Student: A tryptophan stands out on one helix of our target, a bacterial four helix bundle protein. How does the nanobody meet it?

Target: MEKNVKKELDTIKQMVLRWQKSYLGWARDDGGNDYLIEEFSEEISMYVSPLVRRLCENDFLTSFEHHEFMDSCYNQLNELHDLIKIKEAETKTKPKGIWA

Starting nanobody: QWQLVESGGGLVQAGGSLRLSCTASGFIIGEALSGWYRQTAGNEREWVADILLLGRISYADSVKGRFTISRDNAKNTVYLQMNSLKPEDTAVYYCAATDLDLNEPSWGQGTPVTVSS

Tutor: That is target W26, surrounded by binder L33, D50 and T98. Nearby, the binder's CDR2 loop meets target Y35 and an acidic patch of E39, E42 and E43. Numbering runs sequentially along each chain. All structures and binding effects here are predicted rather than measured.

Student: In the binder's CDR3, are D to W at position 101 and L to Q at 102 harmful or helpful?

Tutor: Neither; the prediction is roughly neutral. The tryptophan rests against target R18, but position 102 loses its backbone hydrogen bond to target S22. The start remains the working design.

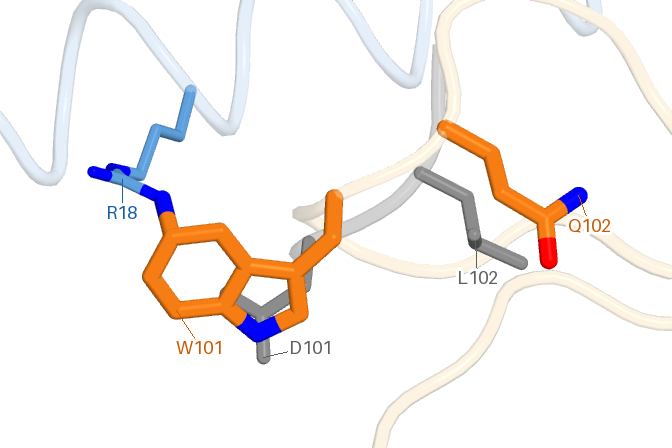
Edits to W101 and Q102 near target R18, with old side chains gray, new ones orange and target residues blue. Only one of the repeated predictions is pictured each time, with dashes for its possible hydrogen bonds; the text counts only contacts that most of the models share.

Student: Any binding penalty from E to R at position 31, in CDR1, with L to H at 100, in CDR3?

Tutor: None; it's a predicted bonus, and both edits carry forward. Leucine touched only target W19, whereas histidine also reaches Y23 and hydrogen-bonds to S22 and E43. Its polar ring probably suits this mixed surface. Position 31 makes no lasting contact, though its charge reversal could contribute.

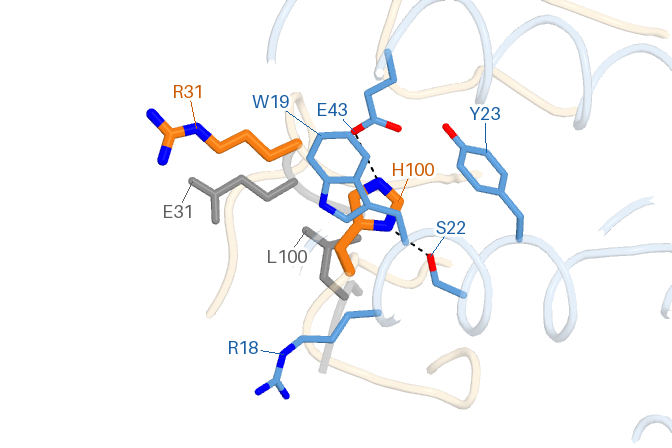
Edits to H100 and R31, with target W19, S22, Y23 and E43.

Student: With L to H at position 52, in CDR2, does it bind less or more avidly?

Tutor: Far less avidly, by prediction. Leucine lay against target Y35, L36 and E39, and the variant cannot be placed reliably. This largely hydrophobic spot may resist a polar ring.

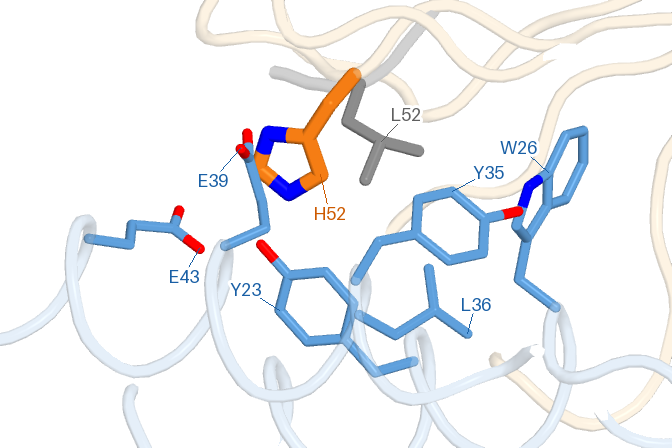
The edit to H52, overlaid on the earlier pose, near target Y35, L36 and E39.

Student: Gain, loss or neutral: D to F at position 50, with H back to L at 100?

Tutor: A large predicted loss, with no dependable pose. Aspartate hydrogen-bonded to target W26 and Y35, histidine to S22 and E43. Neither replacement side chain can do that, so either could be responsible.

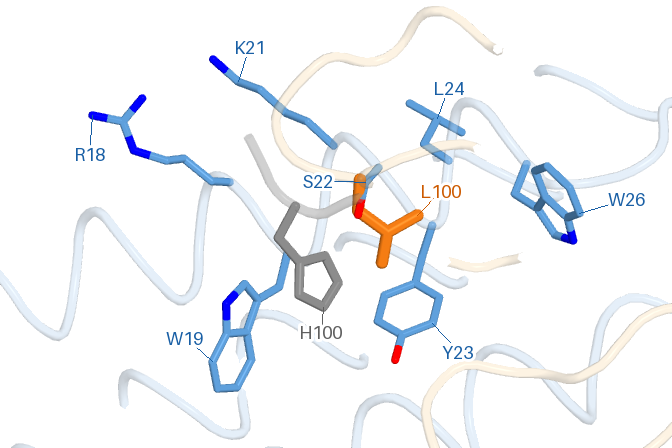
The edit to L100, overlaid on the earlier pose, near target W19, S22 and Y23.

Student: Does R to F at position 56, in CDR2, harm or help the complex?

Tutor: It harms the modelled complex greatly, leaving its arrangement uncertain. Arginine formed salt bridges with target E39 and E42; phenylalanine presumably leaves those acids without a polar partner.

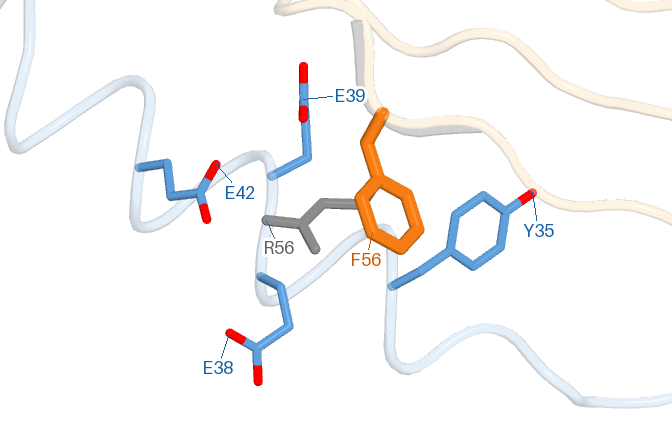
The edit to F56, overlaid on the earlier pose, near target E39 and E42.

Student: Is there a penalty for R to S at position 56?

Tutor: No, a predicted bonus, and serine joins the working design. A hydrogen bond to target E39 replaces the salt bridges, while binder L53 gains contact with target E43, and binder D101 a backbone bond to target R18. Positive charge here seems unnecessary.

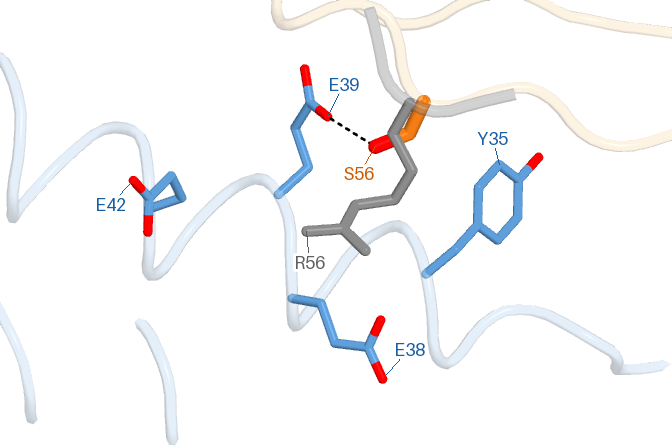
The edit to S56 near target Y35, E38, E39 and E42.

Student: Is binding weaker or stronger with L to Y at position 53 and S to M at 106?

Tutor: About equal in the predictions, so neither is kept. Tyrosine preserves leucine's backbone bond to target E39 and its contact with E43. Position 106 finds no consistent partner either way.

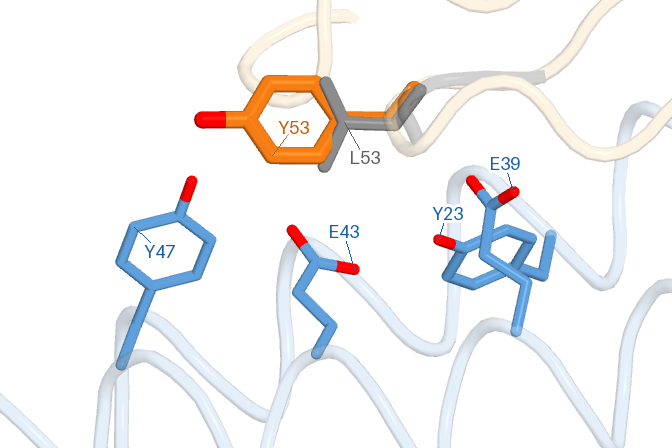
The edit to Y53 near target E39 and E43.

Student: How would you label L to V at position 52 with S to T at 58?

Tutor: A large computed loss. Threonine still touches target Y35, but the shorter valine misses L36, and binder S56 loses its bond to target E39. Leucine's reach may matter, though the pair doesn't isolate it.

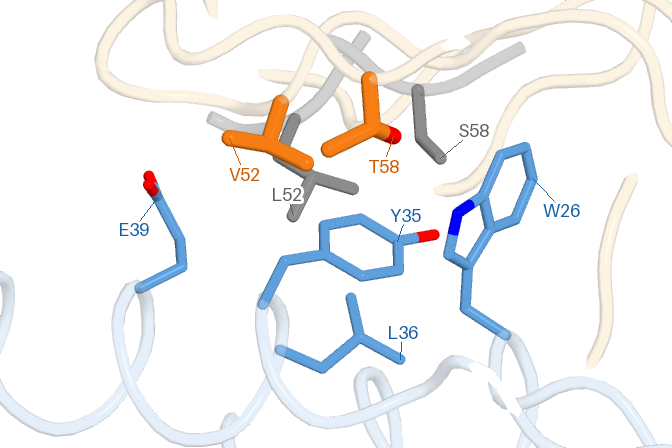
Edits to V52 and T58 near target Y35, L36 and E39.

Student: Are G to W at position 35 and A to Y at 97 harmful or helpful?

Tutor: Very harmful, the predictions say, and no convincing pose emerges. Both small residues only grazed target W26, and there is probably no room there for two large rings.

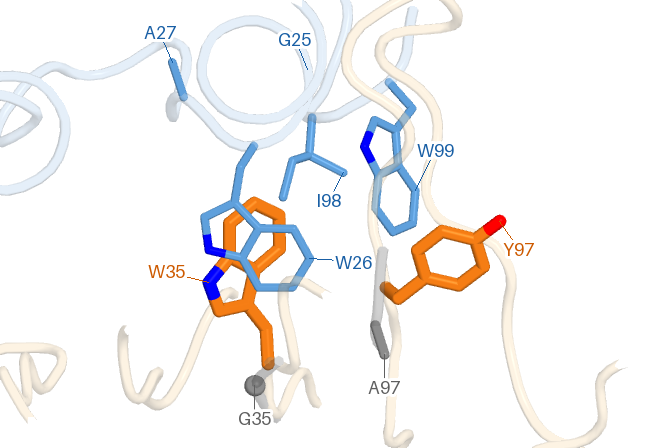
Edits to W35 and Y97, overlaid on the earlier pose, near target W26.

Student: Any cost to D to I at position 50 with T to A at 98?

Tutor: Yes, a heavy predicted penalty, with the binder's placement unresolved. Both original residues lay against target W26. Removing aspartate's hydrogen bonds is a plausible cause, but trimming threonine may contribute.

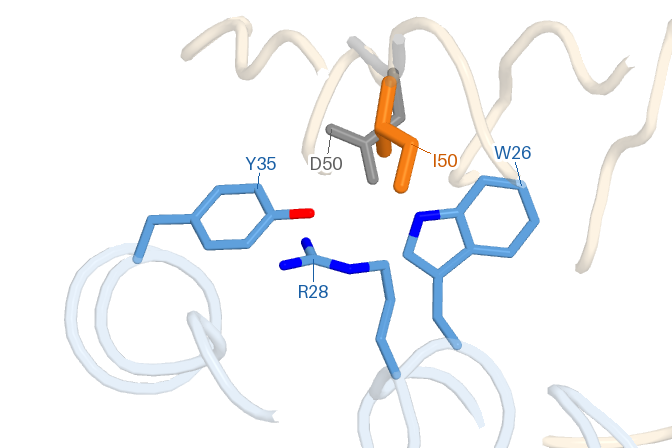
The edit to I50, overlaid on the earlier pose, near target W26 and Y35.

Student: Does L to E at position 54, in CDR2, make binding less or more avid?

Tutor: Much less avid, as modelled, with no trustworthy pose. Leucine lay across target E39, E42, E43, M46 and Y47. Those three acids would likely repel another.

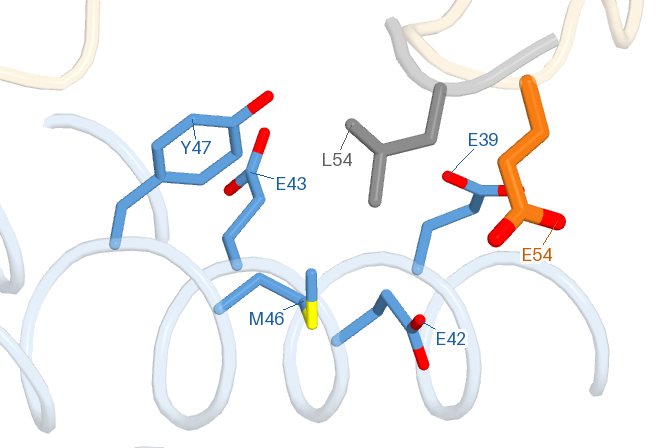
The edit to E54 near target E39, E42 and E43.

Student: Gain, loss or neutral for L to F at position 54 with T to E at 98?

Tutor: A predicted loss. Phenylalanine keeps leucine's partners, and glutamate adds hydrogen bonds to target S22 and W26, while binder D50 loses its bond to that tryptophan. These contacts don't clearly explain the decline.

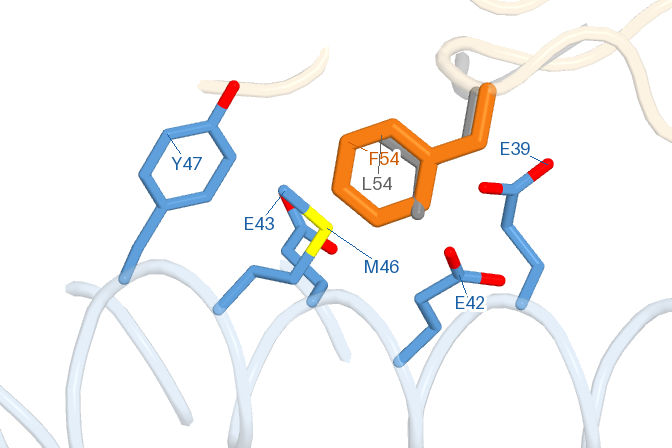
The edit to F54 near target E43, M46 and Y47.

Student: Do T to A at position 98 and H to P at 100 harm or help?

Tutor: They harm predicted binding. Alanine still touches target W26, but proline meets only R18, giving up histidine's aromatic neighbours and its bonds to target S22 and E43. That makes proline the likelier cause.

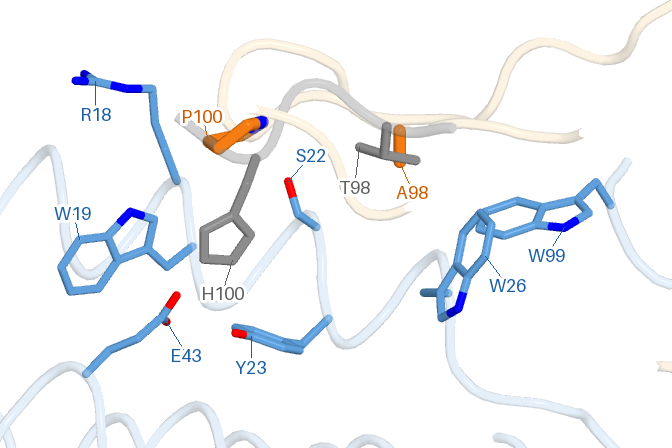
Edits to P100 and A98 near target R18, S22, W26 and E43.

Student: Any penalty from L to D at position 33, in CDR1, with N to G at 103, in CDR3?

Tutor: Yes, a large one is expected. Aspartate loses leucine's contact with target Y23 and brings negative charge close to E39. Glycine gives up asparagine's contacts with target K21 and S22. Repulsion and lost packing may both count.

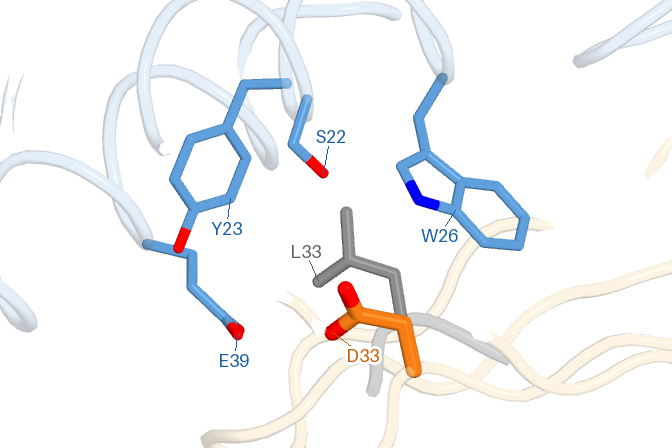
The edit to D33 near target Y23, W26 and E39.

Student: Less or more avid with D to F at position 50 alone?

Tutor: Far less, by prediction, and no reliable pose remains. This isolates position 50, suggesting that target W26 and Y35 favor a small hydrogen-bond acceptor there over another ring.

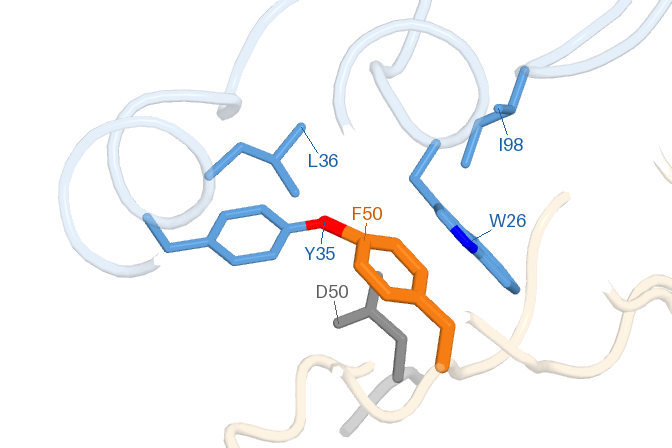
The edit to F50 near target W26 and Y35.

Student: What label goes on L to T at position 102 with P to E at 105, both in CDR3?

Tutor: A predicted gain, and both enter the working design. Neither old residue held a steady contact; now threonine brushes target R18 and glutamate rests on I98. Binder Y37 and L52 gain contacts with target W26 and Y23 respectively, although binder D50 loses its bond to the tryptophan. The interface may settle differently, and neither edit earns sole credit.

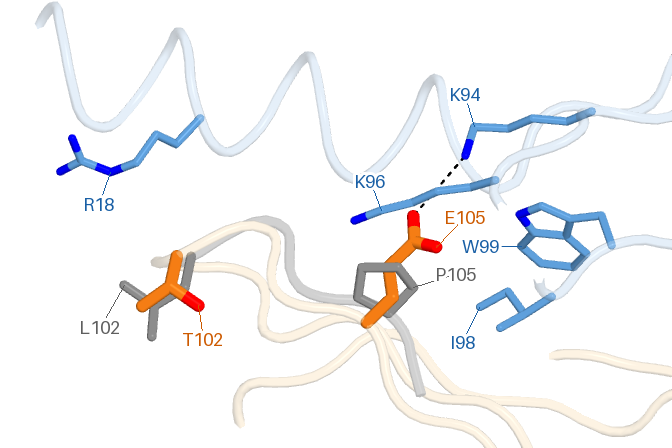
Edits to T102 and E105 near target R18, I98 and W99.

Student: Harmful or helpful: L to H at position 54 with A to V at 97?

Tutor: Strongly harmful in the model. Histidine keeps the backbone bond to target E39 and trades contact with E42 for Y47. Valine, like alanine, only skims target W26. Such modest changes leave the large drop unexplained.

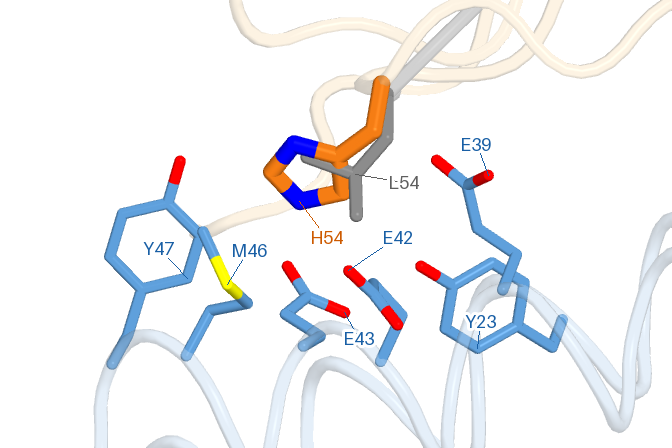
The edit to H54 near target E39, E42 and Y47.

Student: Does S to H at position 56 carry a penalty?

Tutor: None is predicted, and no bonus either, so serine stays. Histidine retains the bonds to target E39 and adds one to E42. An extra hydrogen bond need not pay, perhaps because it replaces bonds to water.

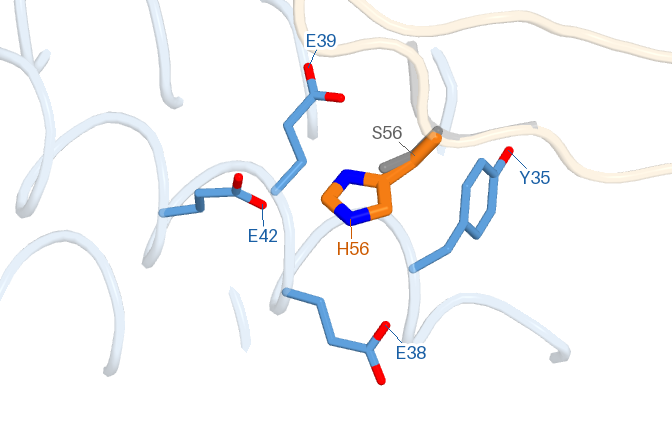
The edit to H56 near target E39 and E42.

Student: With L to N at position 54 and G to A at 55, does it bind less or more avidly?

Tutor: Far less avidly, as computed, with no settled placement. Leucine packed along the acidic patch, while glycine just brushed target E39. Asparagine may pack poorly, or alanine may strain the loop's turn.

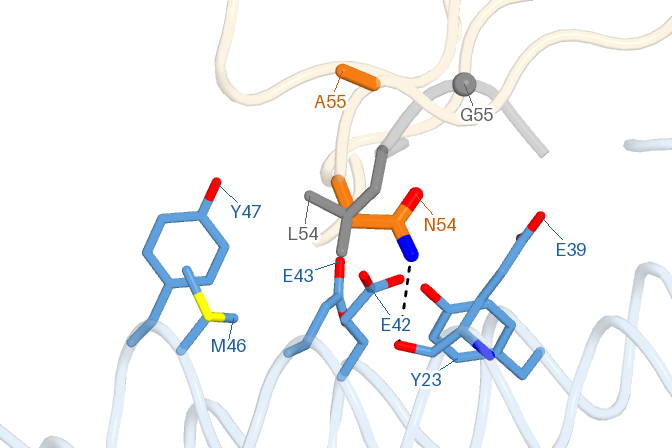
Edits to N54 and A55 near target E39, E42 and E43.

Student: Which design comes out best?

Tutor: The one carrying R31, S56, H100, T102 and E105. It has a confidently modelled interface and is predicted to bind far better than the start.

Its sequence: QWQLVESGGGLVQAGGSLRLSCTASGFIIGRALSGWYRQTAGNEREWVADILLLGSISYADSVKGRFTISRDNAKNTVYLQMNSLKPEDTAVYYCAATDHDTNEESWGQGTPVTVSS

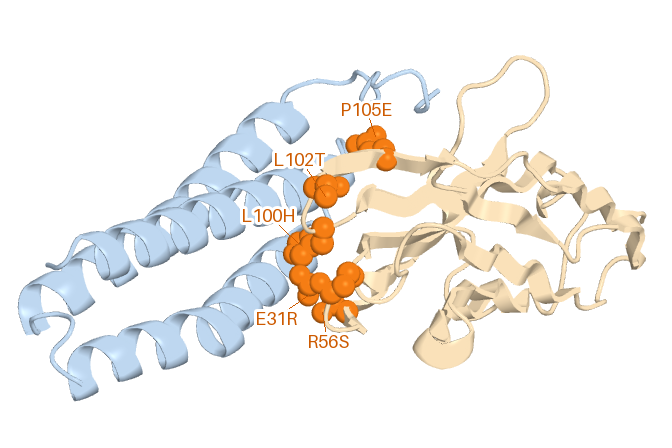
The whole final complex, target pale blue and binder pale orange, with side chains that differ from the start as orange spheres.

Student: So what does this target want from a binder?

Tutor: Around target Y23, W26 and Y35, the predictions favor leucines at binder positions 33 and 52, aspartate at 50 and threonine at 98. Along the acidic patch, they favor backbone bonds from CDR2 to target E39, leucine at position 54 and a hydrogen bonder such as serine or histidine at 56. Histidine at position 100 bridges target S22 and E43, and binder T102 and E105 are favored as a pair.

They argue against acids at position 54 and probably 33, phenylalanine at 50 or 56, histidine at 52, and bulky rings at 35 and 97 together.